Side-chain choices for a nanobody against lactose-specific EIIA

A helical surface that mixes exposed hydrocarbon with acidic side chains poses a chemical problem: a binder must cover the greasy parts without burying charges that have no partner. The target here, the PTS system lactose-specific EIIA component, presented such a surface. Every structure and every effect on binding described below was computed, not measured.

Target sequence: MNREEMTLLGFEIVAYAGDARSKLLEALKAAENGDFAKADSLVVEAGSCIAEAHSSQTGMLAREASGEELPYSVTMMHGQDHLMTTILLKDVIHHLIELYKRGAK

Starting nanobody: QLQLVESGGGLVQAGGSMRLSCAASGSVDKYVMGWHRQAPGKQRELVAAIAGGYTLYDDSVKGRFTISRDNTKNTVYLQMNSLKVEDTAVYYCARFTLLQRLYRYWGQGTQVTVSS

Structure prediction before any mutation:
Amino acid sequence: MNREEMTLLGFEIVAYAGDARSKLLEALKAAENGDFAKADSLVVEAGSCIAEAHSSQTGMLAREASGEELPYSVTMMHGQDHLMTTILLKDVIHHLIELYKRGAK
Amino acid sequence: QLQLVESGGGLVQAGGSMRLSCAASGSVDKYVMGWHRQAPGKQRELVAAIAGGYTLYDDSVKGRFTISRDNTKNTVYLQMNSLKVEDTAVYYCARFTLLQRLYRYWGQGTQVTVSS
Repeated sequence: MNREEMTLLGFEIVAYAGDARSKLLEALKAAENGDFAKADSLVVEAGSCIAEAHSSQTGMLAREASGEELPYSVTMMHGQDHLMTTILLKDVIHHLIELYKRGAK
Repeated sequence: QLQLVESGGGLVQAGGSMRLSCAASGSVDKYVMGWHRQAPGKQRELVAAIAGGYTLYDDSVKGRFTISRDNTKNTVYLQMNSLKVEDTAVYYCARFTLLQRLYRYWGQGTQVTVSS
């Protein structure tokens, strides 16, 4: 894998993690407005985006662990940051939606 | 199998504009789509890429080129403004993904020639 390929892979991760984050934020807005069916659907959609990006990251970890020297790319590092923060948001999203549900009478 | 067909190339004077199109036989929505170019005697180089709502440009074309797509027509565009002689190359449309273990697919290319 050359540096251009690593950069394009990093860009792919940034894009999918960014799309997932946007869906999670939209889910919180839907929950705030009482539309919990829409909120849950958006969380599921975000999960699909995250799964695609996470699979690529796991594949690179396995290649490095097997001894492959992977090129450095600032875009790849940025993609990892986007993915990890988006995964964290997804891990806590149910708690945030539940707070909105309890606030709705 | 995916097919990518580039069009819109040709001869243009320096400072002019041109729009390239890439018609795909399948979806472009969930993939990294990009434009690469290859000048005579040089290696193919990335020009621009688009995925989701995000775009990436080579420094040599920032501010002059714009990549876009129409997911309903499975078409990717490259708007090229303020063209320079050094932009002369064969331009290739590509679909890239490593996330699904798919290989990059290339079109046949379209020639862009910028005259001084």

Residues are numbered sequentially along each chain, not by an antibody convention. In the starting model, the binder's Val32, Ala49, Ala51, Tyr54 and Leu56 gathered around target Phe11. From the binder's CDR3 loop, Phe96 and Leu98 lay against target Leu8 and Leu9, respectively, while framework His36 hydrogen-bonded to target Glu4.

The first mutant changed the binder's glycine 52 to arginine, leucine 99 to lysine, glutamine 100 to glycine and arginine 104 to tyrosine, and it ranked better than the start. In CDR2, where glycine had made little contact, Arg52 lay against target Tyr16 and formed a salt bridge with Asp19. Lys99 traded the leucine's packing against target Glu12 and Tyr16 for a salt bridge to target Glu52. Positions 100 and 104 remained marginal. Pairing the target's acids plausibly helped, although no single swap could be credited. All four were carried forward.

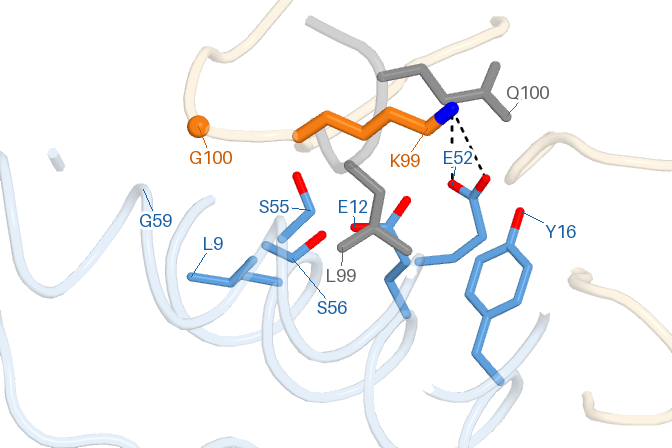
Leucine 99 to lysine and glutamine 100 to glycine near target Glu12, Tyr16 and Glu52, with old side chains gray, new ones orange and target residues blue. Throughout, dashed lines are the polar contacts of just the one model drawn; the text follows the consensus of the predictions, so the two can differ.

Swapping alanine 51 to phenylalanine came out ahead in the prediction. Alanine had reached only target Phe11, whereas the ring also met Glu12, Ala15 and Tyr16. Binder Tyr54 gained a hydrogen bond to the backbone of target Asp19, while the backbone of binder Lys30 lost one to target Tyr16. Broader coverage of the helix probably explained the gain, and Phe51 was kept.

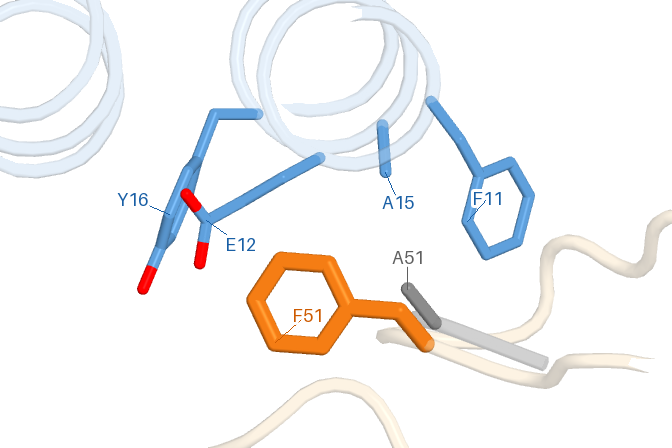
Alanine 51 to phenylalanine, with target Phe11, Glu12, Ala15 and Tyr16.

Changing tyrosine 54 to phenylalanine was inferior by the score to the best design so far. The ring still rested on target Phe11, Ala15 and Gly18, but the hydrogen bonds to Asp19 disappeared. Because these side chains differ only by a hydroxyl, the comparison suggested that this polar tip mattered. Tyr54 stayed.

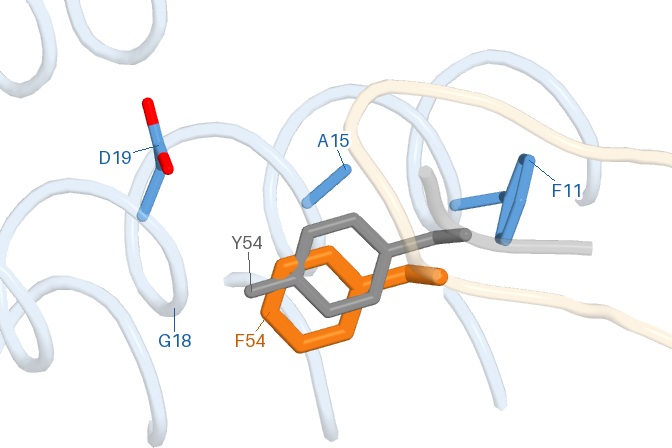
Tyrosine 54 to phenylalanine, with target Phe11, Ala15, Gly18 and Asp19.

The next mutant combined isoleucine 50 to valine, leucine 56 to valine, phenylalanine 96 to valine and leucine 98 to tyrosine, and it ranked far worse. Ile50 had only grazed the target, but the other three had covered target Phe11, Leu8 and Leu9. The mutant could not be placed reliably, so its contacts were unknown. Shrinking two hydrophobic contacts while enlarging a third may have spoiled the fit, and the set was dropped.

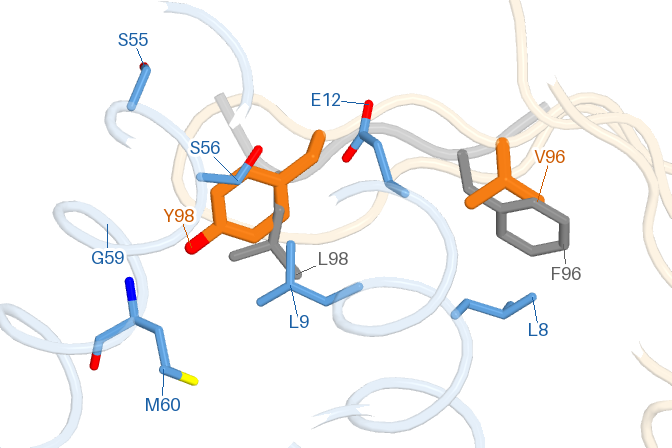
Leucine 98 to tyrosine and phenylalanine 96 to valine, with target Leu8, Leu9 and Glu12.

On its own, leucine 56 to tyrosine was computed to be strongly unfavorable and was discarded. Tyrosine kept the contact with target Phe11 and added Thr7, so the contacts did not explain the loss. Possibly its hydroxyl was crowded, or was shielded from water without finding a partner.

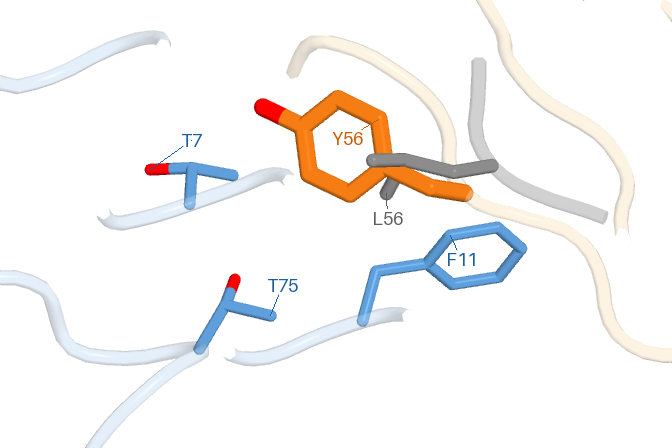
Leucine 56 to tyrosine beside target Thr7, Phe11 and Thr75.

A mutant carrying tyrosine 54 to leucine, threonine 55 to phenylalanine and tyrosine 104 to lysine came out behind. Leu54 touched target Phe11, Val14 and Ala15 but could not hydrogen-bond to Asp19 as tyrosine had. Position 55 stayed peripheral, and the previously marginal position 104 gained a salt bridge to target Glu4. Loss of the Tyr54 hydroxyl was again a reasonable suspect, though it was not isolated here. None of the swaps was kept.

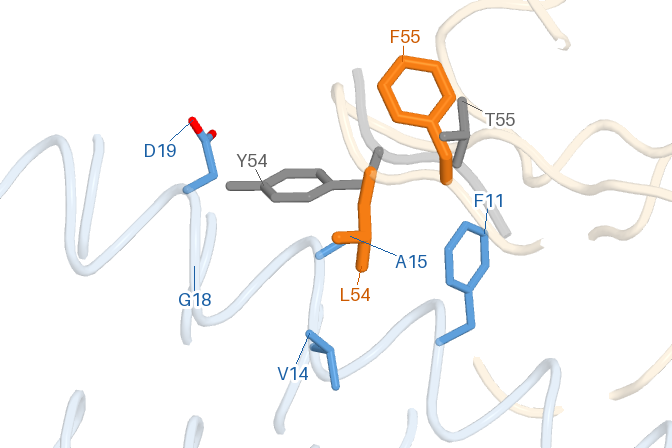
Tyrosine 54 to leucine and threonine 55 to phenylalanine, with target Phe11, Val14, Ala15 and Asp19.

Lysine 99 to glycine left the ranking about level. The salt bridge to target Glu52 vanished, while binder Leu102 picked up a contact with target Leu8. Either that contact compensated or the bridge was worth little, as is common for ion pairs exposed to water. The best design so far retained Lys99.

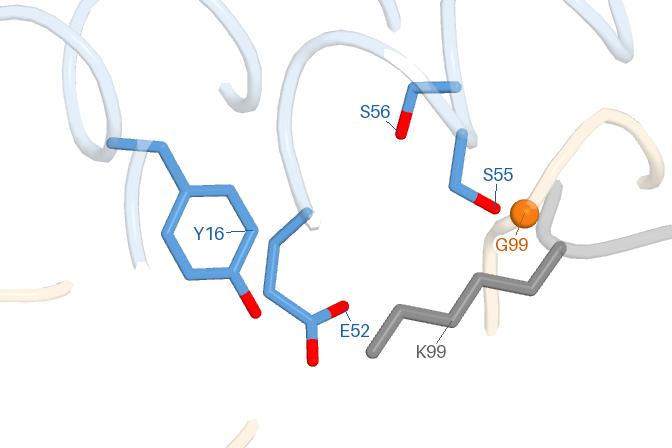
Lysine 99 to glycine, with target Tyr16, Glu52, Ser55 and Ser56.

Further along CDR3, leucine 102 to valine was superior by the score. Leucine had leaned on target Glu5 alone; valine also reached Leu8 and Leu9, and its backbone hydrogen-bonded to Glu5. Neighboring binder Arg101 came against target Arg63. The shorter, branched side chain may have let the loop settle closer, and it was carried forward.

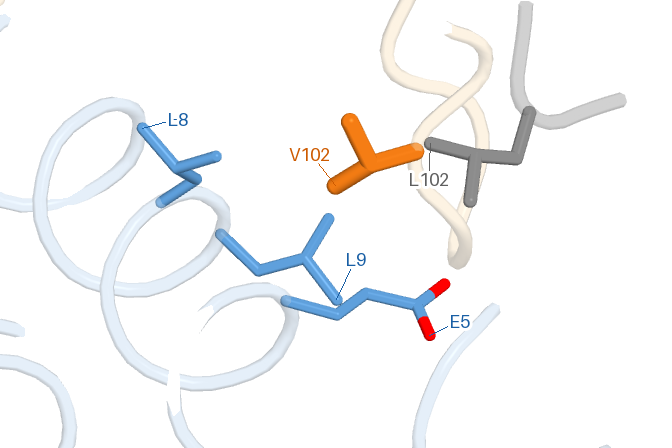
Leucine 102 to valine near target Glu5, Leu8 and Leu9, with the old binder superimposed on the new pose.

Together, phenylalanine 96 to isoleucine, threonine 97 to glutamate and leucine 98 to proline were computed to be favorable. Ile96 preserved the contact with target Leu8, and position 97 had no consistent partner before or after. Pro98 kept target Leu9 and Glu12 and added Leu8. Binder Lys99 gained a salt bridge to target Glu12 and a hydrogen bond to target Ser56, although binder His36 and Val102 lost packing against Glu4 and Leu8, respectively. Proline restricts the backbone and might have steadied a useful loop shape, but its share could not be separated. All three swaps entered the best design so far.

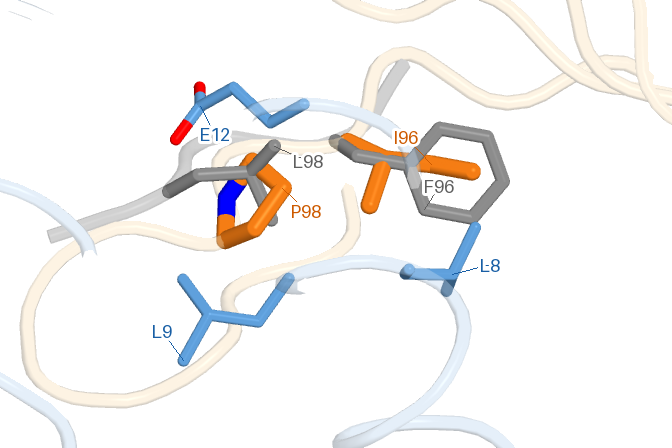
Leucine 98 to proline and phenylalanine 96 to isoleucine, with target Leu8, Leu9 and Glu12.

Another mutant changed tyrosine 54 to histidine, threonine 55 to arginine, leucine 56 to serine and tyrosine 104 to arginine, and it fell far behind in the prediction. His54 still made hydrogen bonds but no longer covered target Gly18. Binder Ser56 offered target Phe11 a smaller, polar partner, and Arg55 hardly engaged. Arg104 formed a salt bridge with target Glu4, whereas tyrosine had by now both hydrogen-bonded to Glu4 and covered Leu8. Binder Pro98 also lost its packing. The polar contacts apparently could not repay the lost hydrophobic coverage, and the mutant was set aside.

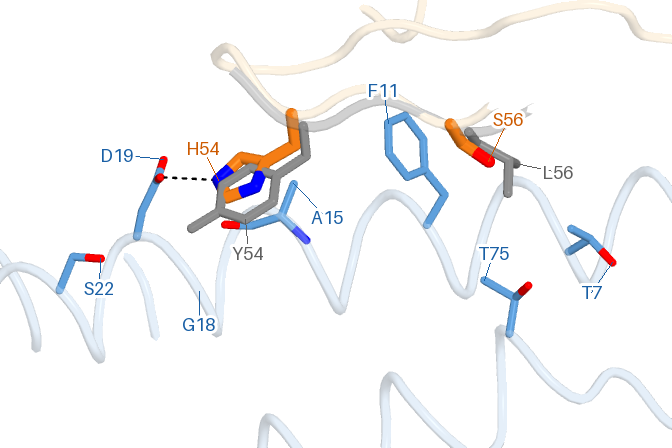
Tyrosine 54 to histidine and leucine 56 to serine, with target Phe11, Ala15, Gly18 and Asp19.

In CDR1, aspartate 29 to alanine made no appreciable difference to the score. Neither side chain held a lasting contact with the target, which fitted the result, and Asp29 remained.

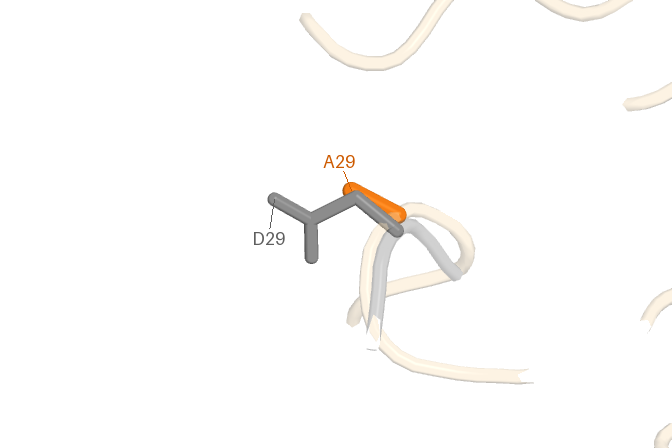
Aspartate 29 to alanine, with no target residue near enough to draw.

Leucine 56 to phenylalanine ranked about even with the best design so far, so leucine stayed. Like the earlier tyrosine, phenylalanine added target Thr7 to the existing Phe11 contact. This pointed to the hydroxyl, more than ring size, as tyrosine's problem, with the caveat that CDR3 had changed between the two tests.

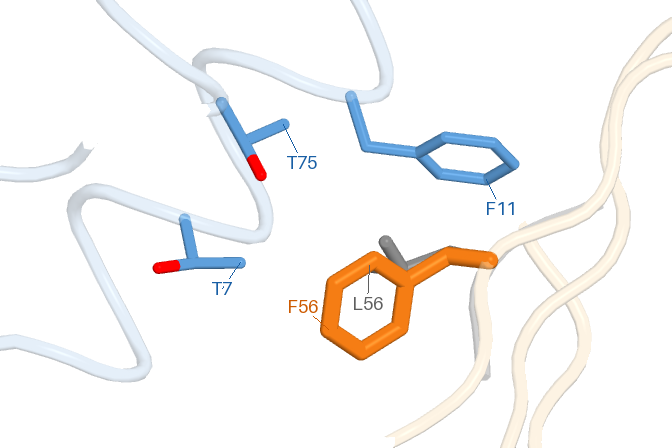
Leucine 56 to phenylalanine beside target Thr7, Phe11 and Thr75.

Reversing a charge, arginine 101 to aspartate, was computed to be roughly neutral and was not adopted. Arginine had formed a salt bridge with target Glu68 while lying against the similarly charged target Arg63; aspartate only brushed Arg63. An attraction and a repulsion may have been removed together.

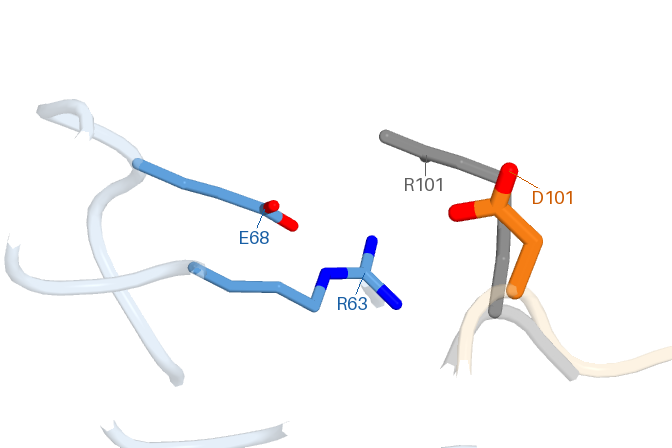
Arginine 101 to aspartate, with target Arg63 and Glu68.

Arginine 101 to glutamate also scored about the same. The longer acid might have paired with target Arg63, but it found no stable partner in place of arginine's contacts. Arg101 was retained.

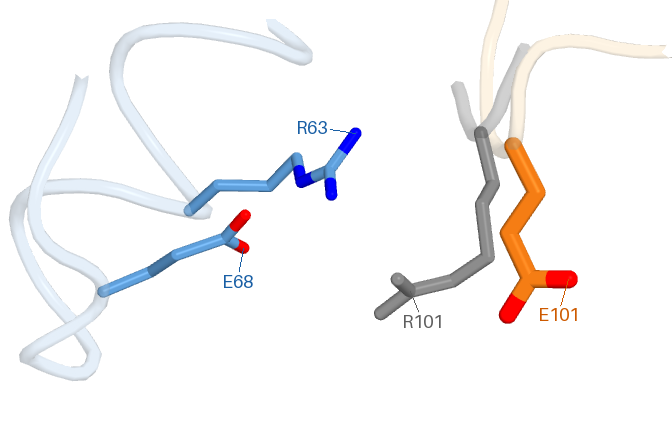
Arginine 101 to glutamate, with target Arg63 and Glu68.

With arginine 101 to lysine, the prediction was again essentially unchanged, and arginine stayed. Lysine kept the positive charge but lost the bridge to target Glu68 and only skimmed Arg63. Taken together, the three swaps suggested that this side chain contributed little overall, however busy it looked in the model.

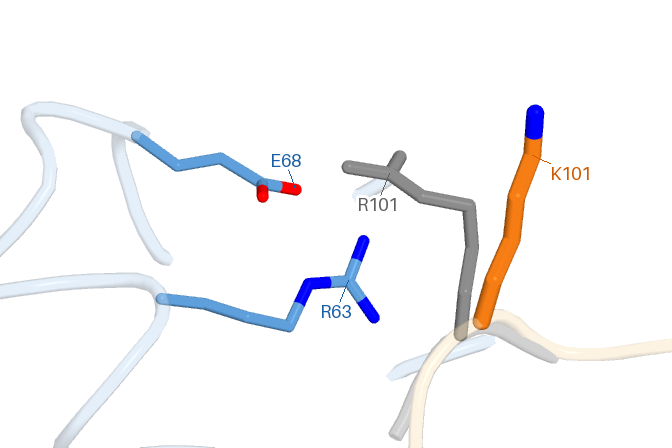
Arginine 101 to lysine, with target Arg63 and Glu68.

Combining phenylalanine 51 to leucine, lysine 99 to glycine and valine 102 to isoleucine ranked worse. Leu51 met the same target residues as the ring had, with a smaller side chain. Gly99 gave up the links to target Glu12, Glu52 and Ser56, and binder Pro98 lost its packing, although Ile102 extended from target Glu5 to Leu8 and Leu9. Glycine 99 had been tolerated before the loop acquired proline, so the cost could have come from its new context or from the other swaps. None was kept.

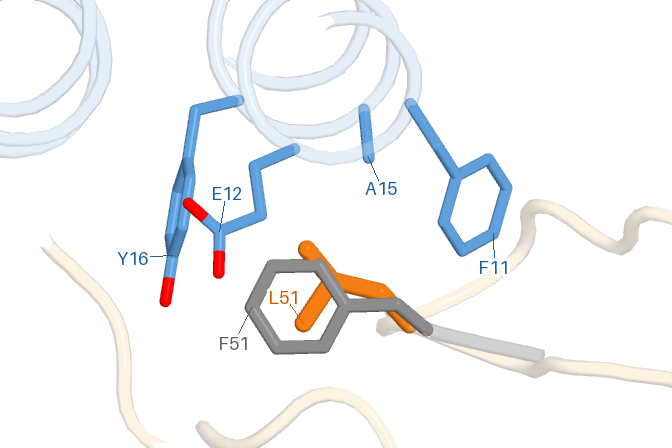
Phenylalanine 51 to leucine, with target Phe11, Glu12, Ala15 and Tyr16.

The overall best design was therefore the mutant that introduced Ile96, Glu97 and Pro98, having inherited Phe51, Arg52, Lys99, Gly100, Val102 and Tyr104. It ranked far better than the start, and its interface was predicted with confidence.

Its sequence: QLQLVESGGGLVQAGGSMRLSCAASGSVDKYVMGWHRQAPGKQRELVAAIFRGYTLYDDSVKGRFTISRDNTKNTVYLQMNSLKVEDTAVYYCARIEPKGRVYYYWGQGTQVTVSS

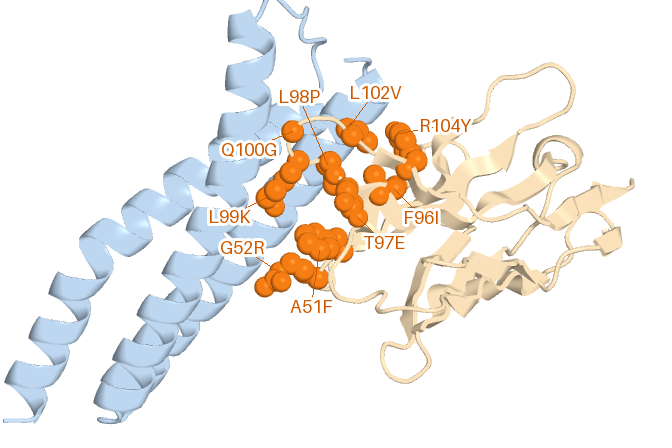
The whole final complex, with the target pale blue, the binder pale orange and side chains that differ from the start as orange spheres.

Around target Phe11 and Ala15, the predictions favored a hydrophobic CDR2 with well-placed polar groups. That meant phenylalanine at binder position 51, tyrosine at 54 with its hydroxyl toward target Asp19, and leucine or phenylalanine at 56. Over target Leu8 and Leu9 and the nearby Glu5, they favored compact nonpolar CDR3 residues: valine at 102 on its own evidence, and isoleucine 96 and proline 98 as part of a group. Binder Arg52, Lys99 and Tyr104 supplied partners for the surrounding acids, though they too arrived together, and Lys99 was dispensable when tested alone.

Binder positions 29 and 101 tolerated every swap tried. The predictions disfavored removing the hydroxyl at 54, placing tyrosine at 56, and combinations that thinned the hydrophobic cover over target Phe11 and Leu8, even when a new salt bridge came in exchange.